The starting design is a nanobody (VHH) directed against a phage baseplate plug family protein from Parasutterella, of which the sequence used may be a single domain. Residues are numbered sequentially along each chain, without an antibody numbering scheme. All structures and binding effects described here are model predictions, and experiments might show otherwise.

Target sequence: MKTYEIPLNSFAEEFNVEIQGVNYLLRTKWNEPLQEWTLDIGRSENDWLIRNLALVAGENLLQQYEHLKLGFGLIVVTDGDEKADPTETNLGTDSHLIVVTND

Starting design: EVQLVESGGGLVQAGGSLRLSCAASGSIFGFNSMGWYRQAPGKQRVVVASIIGENILMYSNSVKGRFTISRDNAKNTVYLQMNSLKPEDTAVYYCWLKKMLGGAYWGQGTQVTVSS

This is the structural model for those sequences.
């Protein structure tokens, strides 16, 4: 098992990441009504697999999506308090998105 | 403890190419993440491309297909091949390194200017 941080910013952004040879398009957005960061995961702008995944600290965010057979997990960890969710301003600095892979 | 030295920036016409290099030295262990951020005037610094850990590649959507990141582990050097450059790619490009279970380090930046 290996873990890696995906660098994020405290603003909405869209980026490609290749995990285990497969390209994914990731999009982050601050949800003002719910006061949370969300993540969309797709293969392209026309093929979104997961939308509005809440970036919250704790267990594997992809636990309920095993049917998609993505082959990796996602965990949010916050410096100083691993149970704290990201704030509007600390995503990518104090709160980290971690990819978990089975190698 | 970690120093990053960037090179390869400059002035180029739209459609042209540049290759950036960033050599890391100091207390470097394991497969650290390395990559490039850029900051255009009046804008926030944003990620351009990264090699995360051993083999996870990350590209912003605006550069995917035009830019290629690579690494020479023997030299602790990361490269950014920038093709099909556009005026909107004009920025200061910063090398970045994140130690596993540790802090992040930034280079001094190298100016890339793409004229129309």
């Amino acid at each position: 098992m290996k873990t890696y941080e995906i660098p994020l910013n405290s603003f909405a952004e869209e980026f490609n990441v290749e995990i285990q040879g497969v390209n994914y398009l990731l999009r982050t957005k601050w949800n003002e009504p719910l006061q949370e960061w969300t993540l969309d995961i797709g293969r392209s702008e026309n093929d979104w697999l997961i939308r509005n995944l809440a970036l919250v600290a704790g267990e594997n965010l992809l636990q309920q999506y095993e049917h998609l057979k993505l082959g990796f997990g996602l965990i949010v960890v916050t410096d100083g308090d691993e149970k704290a969710d990201p704030t509007e301003t600390n995503l990518g600095t104090d709160s980290h998105l971690i990819v978990v892979t089975n190698d | 403890e970690v120093q990053l030295v960037e090179s390869g920036g400059g002035l180029v016409q739209a459609g042209g190419s540049l290759r950036l290099s960033c050599a890391a030295s100091g207390s470097i262990f394991g497969f650290n993440s390395m990559g490039w951020y850029r900051q255009a005037p009046g804008k926030q610094r944003v990620v351009v491309a990264s090699i995360i850990g051993e083999n996870i590649l990350m590209y912003s959507n605006s550069v995917k297909g035009r830019f290629t990141i690579s690494r020479d582990n023997a030299k602790n050097t990361v490269y950014l091949q920038m093709n099909s450059l556009k005026p909107e790619d004009t920025a200061v490009y910063y090398c970045w390194l994140k130690k596993m279970l540790g802090g992040a380090y930034w280079g001094q930046g190298t100016q890339v200017t793409v004229s129309s």

The nanobody sits mainly on its CDR2, which runs alongside a target strand. Binder L57 and Y59 form backbone hydrogen bonds with target E18 and N16, respectively, while binder I52, I56 and M58 cover a largely hydrophobic patch made of target Y4, I6, P7, F15 and V99. From CDR3, W96 rests on target P7. Salt bridges join binder E54 to target K2 and binder K98 to target E5. The framework also takes part: Q44 and V46 lie against target F11, K64 touches target N16, and N61 hydrogen-bonds to target E14, N16 and E45. Each mutant is built from the working design, the best one so far, and is compared with it.

The first mutant carries K98→R in CDR3, and what this swap does is sharply reduce predicted binding. Lysine forms the salt bridge with target E5, whereas with arginine the model cannot place the nanobody reliably. The positive charge is retained, so the bulkier guanidinium group may be the difficulty, but there is no dependable complex in which to check this. The swap is not kept.

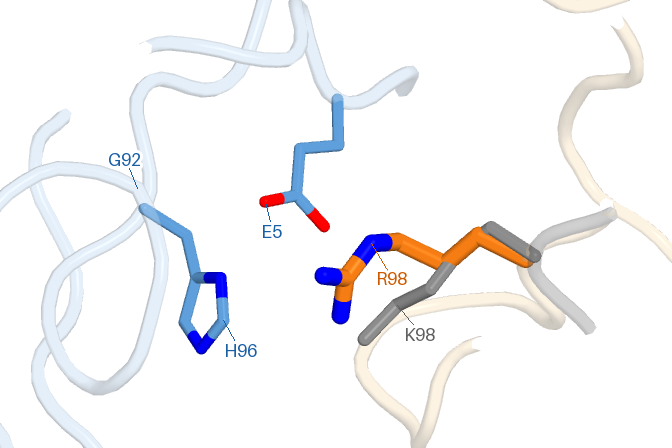
The K98→R swap near target E5, G92 and H96, with the old side chain in gray, the new one in orange and target residues in blue. These views use one predicted model apiece and draw its polar contacts as dashes; only those that persist from model to model count as bonds in the text.

With I52→S, L57→G and K98→R in place together, predicted binding falls steeply, and again no trustworthy pose emerges. Serine removes the hydrocarbon that covers target Y4, I6 and P7, and glycine might loosen the backbone that pairs with target E18. Since K98→R has a comparable effect alone, however, nothing firm follows about either CDR2 swap. The starting design remains the working design.

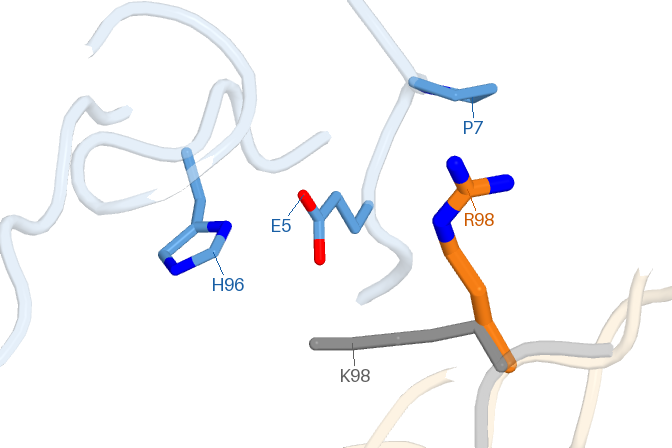
The K98→R swap near target E5, P7 and H96, with the mutant laid onto the earlier design's pose.

For the mutant combining S33→A in CDR1 with N55→G and I56→M in CDR2, predicted affinity holds about steady. Binder S33 and N55 only graze target E5 and E18, respectively, and their replacements make no lasting contact. M56 stays on target Y4 and exchanges V99 for V17 and I19, while binder N32 gains packing and a hydrogen bond to the backbone of target E5. The rearrangement brings no net advantage, and the set is left aside.

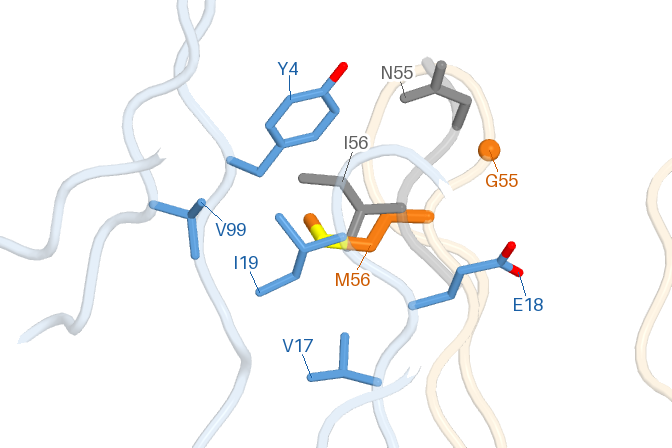
The I56→M and N55→G swaps with target Y4, V17, E18, I19 and V99.

With I56→M introduced alone, the predicted affinity of the binder for the target rises. Isoleucine touches target Y4 and V99, and methionine keeps both while extending to V17 and I19. A longer, unbranched side chain plausibly spans this patch more easily. Binder N55 also gains a hydrogen bond to target Y4, and binder M100 settles against target I98. By implication, S33→A, N55→G or both offset this benefit in the previous mutant. I56→M enters the working design.

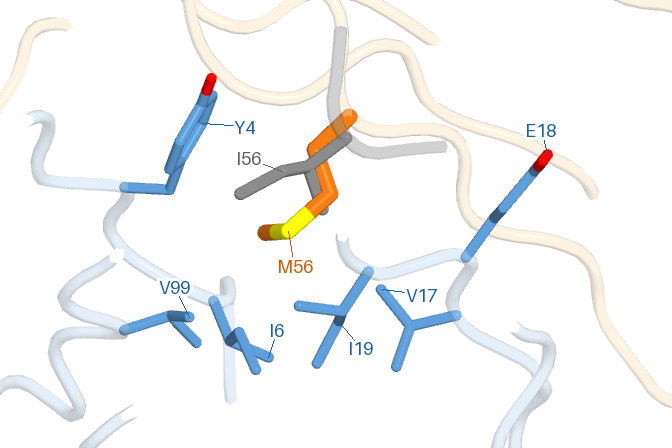
The I56→M swap among target Y4, I6, V17, E18, I19 and V99.

What Y59→W in CDR2 and W96→V in CDR3 do together is boost predicted binding. Tryptophan preserves the backbone hydrogen bond with target N16 and lays its larger ring against N16, E18 and N23; even polar side chains offer carbon surfaces on which an aromatic ring can rest. Valine at 96 gives up the contact with target P7.

Elsewhere, binder N32 engages target E5 and binder M100 reaches target Y4, while the contacts of binder N55 with Y4, M56 with V17 and K64 with N16 lapse. The new tryptophan packing is a plausible source of the gain, but neither swap is tested alone. Both are carried forward.

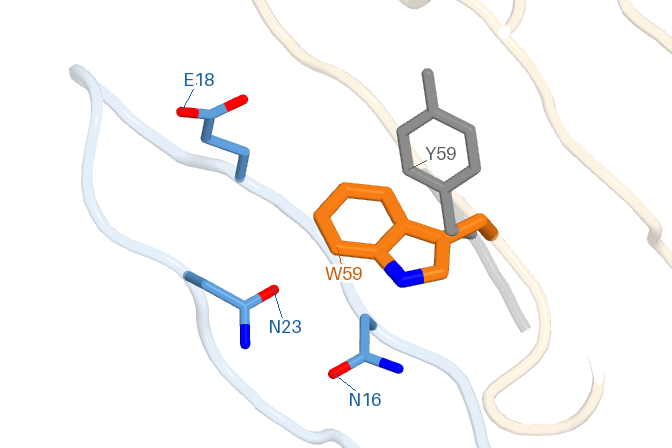
The Y59→W swap beside target N16, E18 and N23.

With S33→G in place, predicted binding stays roughly level. Serine now only brushes target P7, glycine makes no persistent contact, and binder M56 recovers target V17. This CDR1 side chain appears to contribute little, and the working design retains serine.

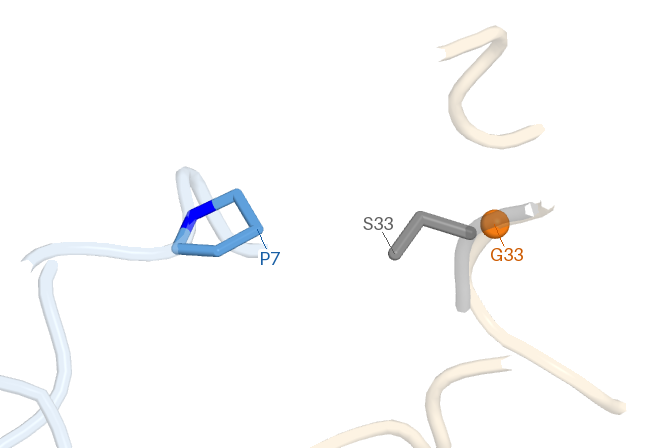
The S33→G swap near target P7.

For the mutant carrying I52→V, N55→K and L57→A, all in CDR2, predicted affinity declines greatly. Valine, one carbon smaller than isoleucine, holds target P7 but loses Y4. Lysine at 55 brings a positive charge close to target K2, where repulsion is expected. Alanine at 57 keeps the backbone hydrogen bond with target E18. Binder M100 leaves target I98, and new contacts from binder Y37 to target N9 and from binder M58 to target V17 evidently do not compensate. The loss cannot be assigned to any one swap, and none is kept.

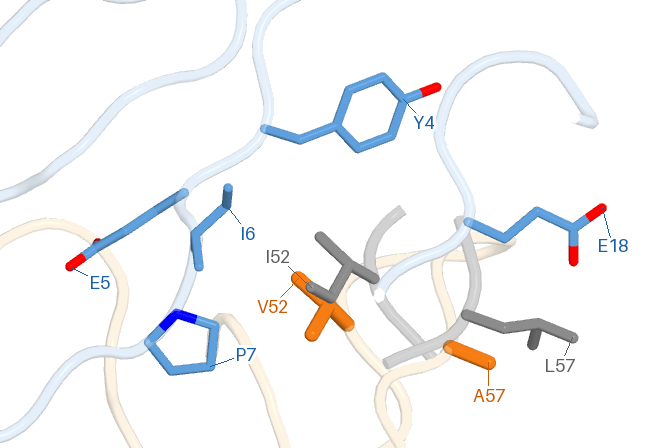
The I52→V and L57→A swaps with target Y4, E5, I6, P7 and E18.

With E54→Q and L57→V introduced, predicted affinity falls. Binder E54 by now only skims target K2 and Y4, and neutral glutamine has no steady partner. V57 lacks the backbone hydrogen bond to target E18 and lies loosely along N16, V17 and E18. Binder Q44 also leaves target F11 and binder M100 leaves target Y4, although binder Y37 and K98 find hydrogen bonds to target N9 and the L8 backbone. Weaker strand pairing may explain the result, and the pair is discarded.

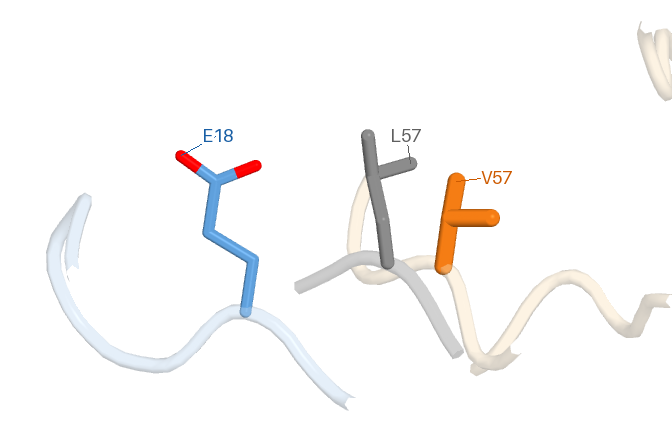
The L57→V swap beside target E18.

What the CDR3 swaps M100→L and L101→I do is reduce predicted binding. In the working design, M100 lies across target T3, Y4, E5 and I98, while L101 hydrogen-bonds to target E5 through its backbone and rests on target H96. Neither replacement holds a stable contact, and binder M56 regaining target V17 does not make up for this. Both swaps preserve hydrophobic character, which suggests that shape matters in this loop. Neither is adopted.

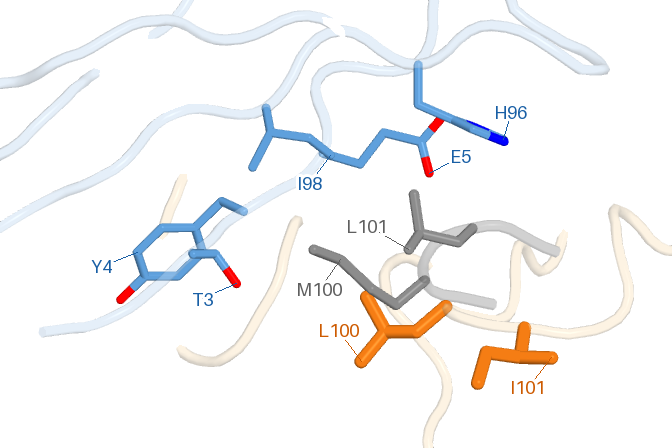
The M100→L and L101→I swaps with target T3, Y4, E5, H96 and I98.

With L101→S in place, predicted binding drops. The small, polar serine finds a hydrogen bond to target D79 but gives up both the packing on H96 and the backbone bond to E5. Its neighbour M100 comes away from target T3 and Y4. Gains at binder Y37, M56 and K98 are not enough, perhaps because leucine helps seat this whole stretch of CDR3. Leucine stays.

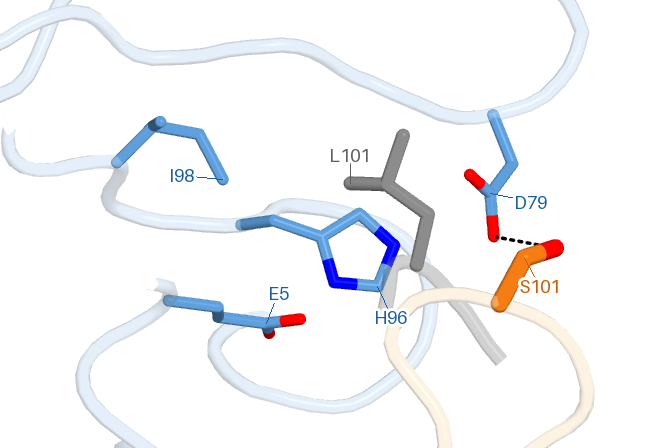
The L101→S swap with target E5, D79, H96 and I98.

For the single L101→I mutant, predicted affinity declines. Isoleucine matches leucine in size but branches closer to the backbone, and it retains neither the bond to target E5 nor the contact with H96. As with serine, binder M100 loses target T3 and Y4 despite gains at binder Y37 and M56. Both results point to leucine's particular shape. This swap could also account for the decline in the earlier double mutant, leaving the effect of M100→L unresolved. The working design is unchanged.

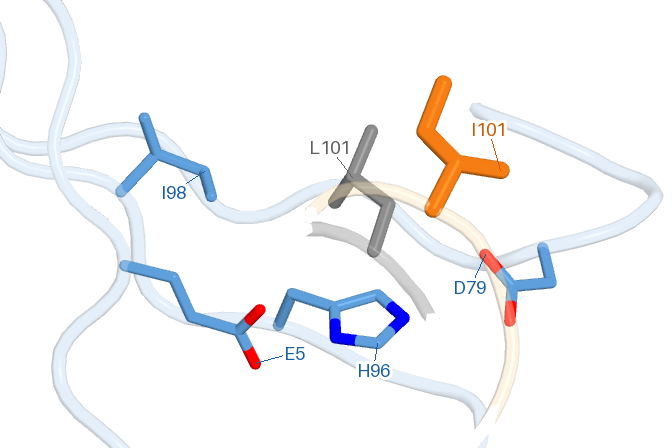
The L101→I swap with target E5, D79, H96 and I98.

With K98→D introduced, the binder's predicted affinity falls. At this stage lysine lies against target P7, which the short aspartate scarcely reaches, and binder M100 loses target E5 and I98. A negative charge is also an unlikely partner for the nearby target E5. Charge cannot be the whole explanation at this position, since arginine fares badly too, so lysine's slender, flexible chain probably matters as well. The swap is rejected.

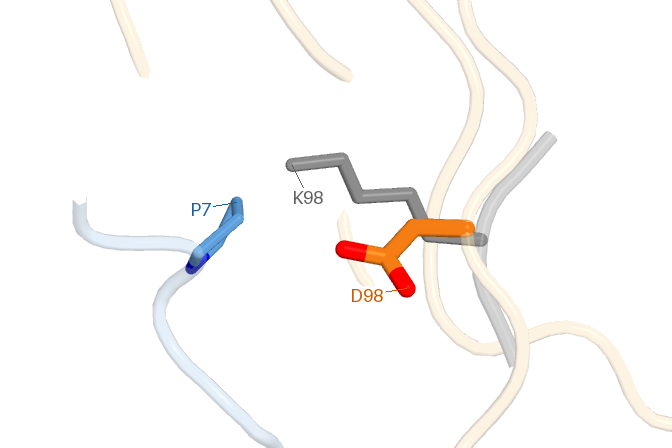
The K98→D swap near target P7.

What M56→H does is leave predicted binding about as it was. Histidine keeps target Y4 and trades the hydrophobic contacts with I19 and V99 for a hydrogen bond to E18. Binder W59 shifts from target E18 toward V17 and adds a backbone hydrogen bond to N16, and binder Y37 bonds to target N9. Position 56 thus seems able to engage the target strand through either packing or a polar contact. With no clear gain, methionine is retained.

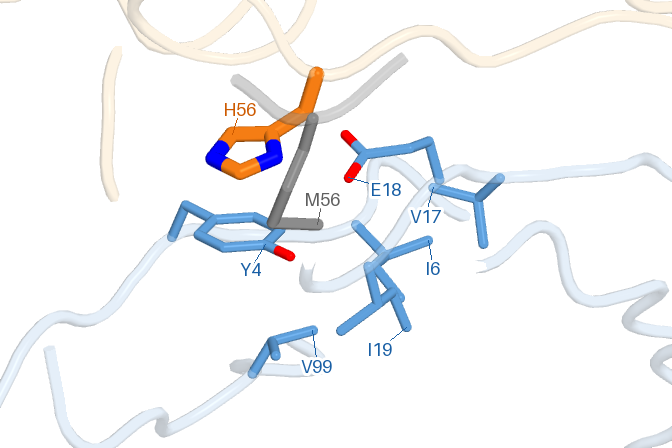
The M56→H swap among target Y4, I6, V17, E18, I19 and V99.

With L57→V in place by itself, predicted binding falls. This time the backbone hydrogen bond with target E18 survives, so its loss is not required for valine to be unfavorable. Binder M100 loses target I98, and binder Y37 gains a hydrogen bond to the backbone of target P7. These contacts do not clearly explain the decline, although glycine, alanine and valine are all shorter than leucine and all occur in poorer mutants. Leucine remains.

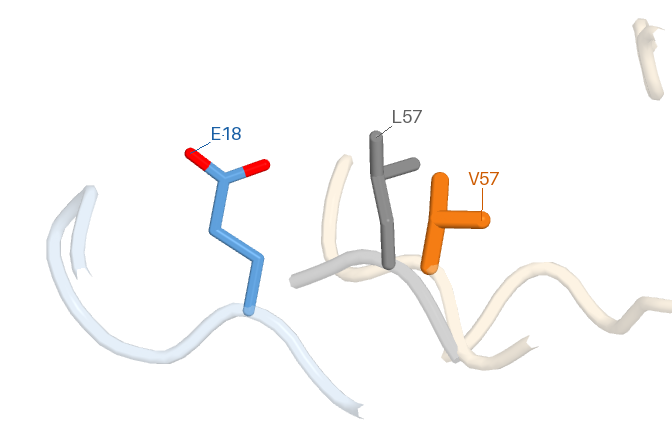
The L57→V swap next to target E18.

For the M58→F mutant, predicted affinity declines sharply. Phenylalanine touches the same target residues as methionine, namely I6, P7 and F15. The differences lie elsewhere: binder V47 meets target P7 and binder N61 pairs with the backbone of target E14, while binder M100 loses target T3, E5 and I98. One reading is that the rigid ring shifts the nanobody, bringing the framework closer at the expense of CDR3. Methionine is kept.

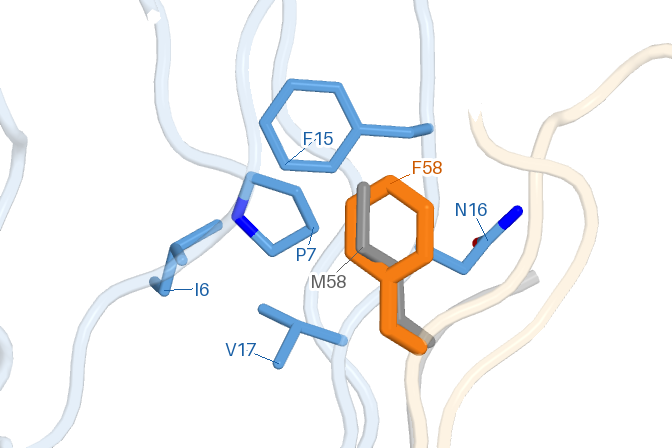
The M58→F swap with target I6, P7, F15, N16 and V17.

With A104→G introduced in CDR3, predicted affinity rises. Neither residue makes steady contact with the target, so contacts offer no explanation. Glycine permits backbone angles that are unfavorable for alanine and may let the loop settle more comfortably, though this is conjecture. The swap joins the working design.

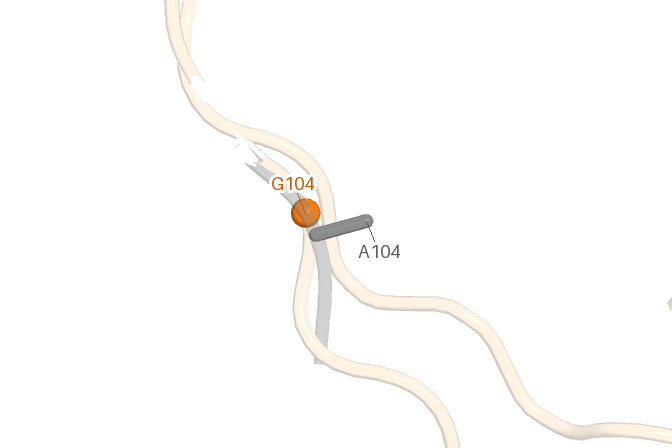
The A104→G swap, with no target residue close enough to be drawn.

What N55→D in CDR2 does, together with G102→E and G103→P in CDR3, is boost predicted binding. Binder N55 has no steady contact in the working design, whereas aspartate hydrogen-bonds to target Y4, and its negative charge should suit the neighbourhood of target K2. G102 lightly touches target E5 and H96, but neither E102 nor P103 engages the target; replacing two glycines may instead stiffen the loop. Binder M56 gains target I6 and binder M58 gains target V17, while binder N32 releases target E5. The three swaps are carried forward as a set, their separate contributions unknown.

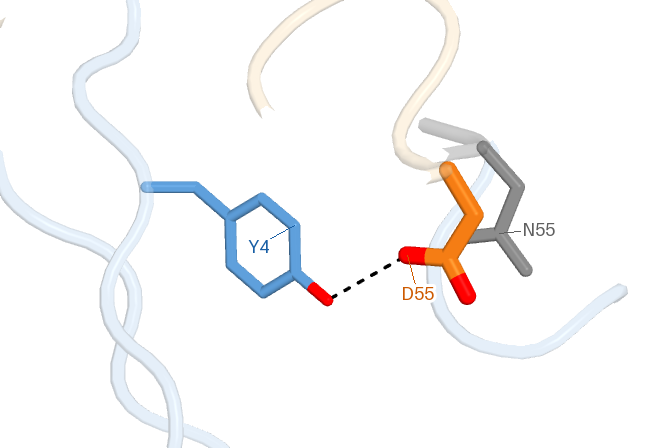
The N55→D swap beside target Y4.

This mutant is the best design overall. It carries N55→D, I56→M, Y59→W, W96→V, G102→E, G103→P and A104→G, has a confidently modelled interface, and is predicted to bind far better than the starting design.

Final design: EVQLVESGGGLVQAGGSLRLSCAASGSIFGFNSMGWYRQAPGKQRVVVASIIGEDMLMWSNSVKGRFTISRDNAKNTVYLQMNSLKPEDTAVYYCVLKKMLEPGYWGQGTQVTVSS

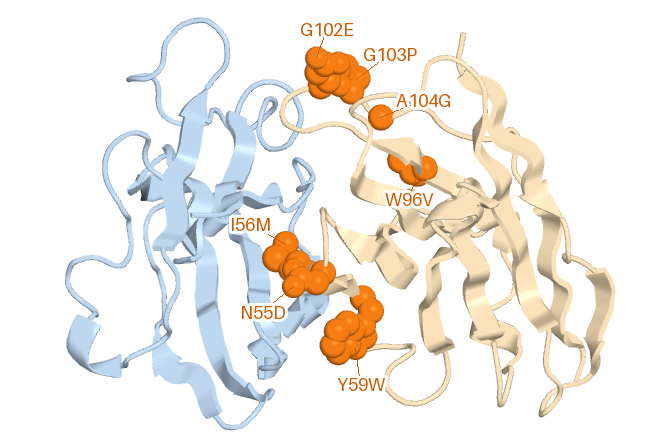
The whole final complex, with the target in pale blue, the binder in pale orange and the side chains that differ from the start as orange spheres.

Against this target, the predictions favor a CDR2 whose backbone pairs with target E18 and N16, with leucine at binder position 57 and a large aromatic residue at 59. The patch around target Y4, I6 and P7 suits isoleucine at 52 and flexible methionines at 56 and 58, with histidine an about equal alternative at 56. Acidic residues at 54 and 55 complement target K2 and Y4, although neither is tested in isolation. In CDR3, the favored arrangement has lysine at 98 beside target E5, methionine at 100 across target T3, Y4, E5 and I98, leucine at 101 on target H96, and glycine at 104. Framework Q44 and V46 cover target F11, and N61 bonds to target N16 and E45.

The predictions disfavor arginine or aspartate at binder position 98, phenylalanine at 58, valine at 57, and isoleucine or serine at 101. On evidence from combined swaps only, they also argue against shrinking residue 52 or placing a positive charge near target K2. Even chemically conservative swaps can be costly here, and new contacts elsewhere seldom appear to repay a loosened hold by binder M100 and L101.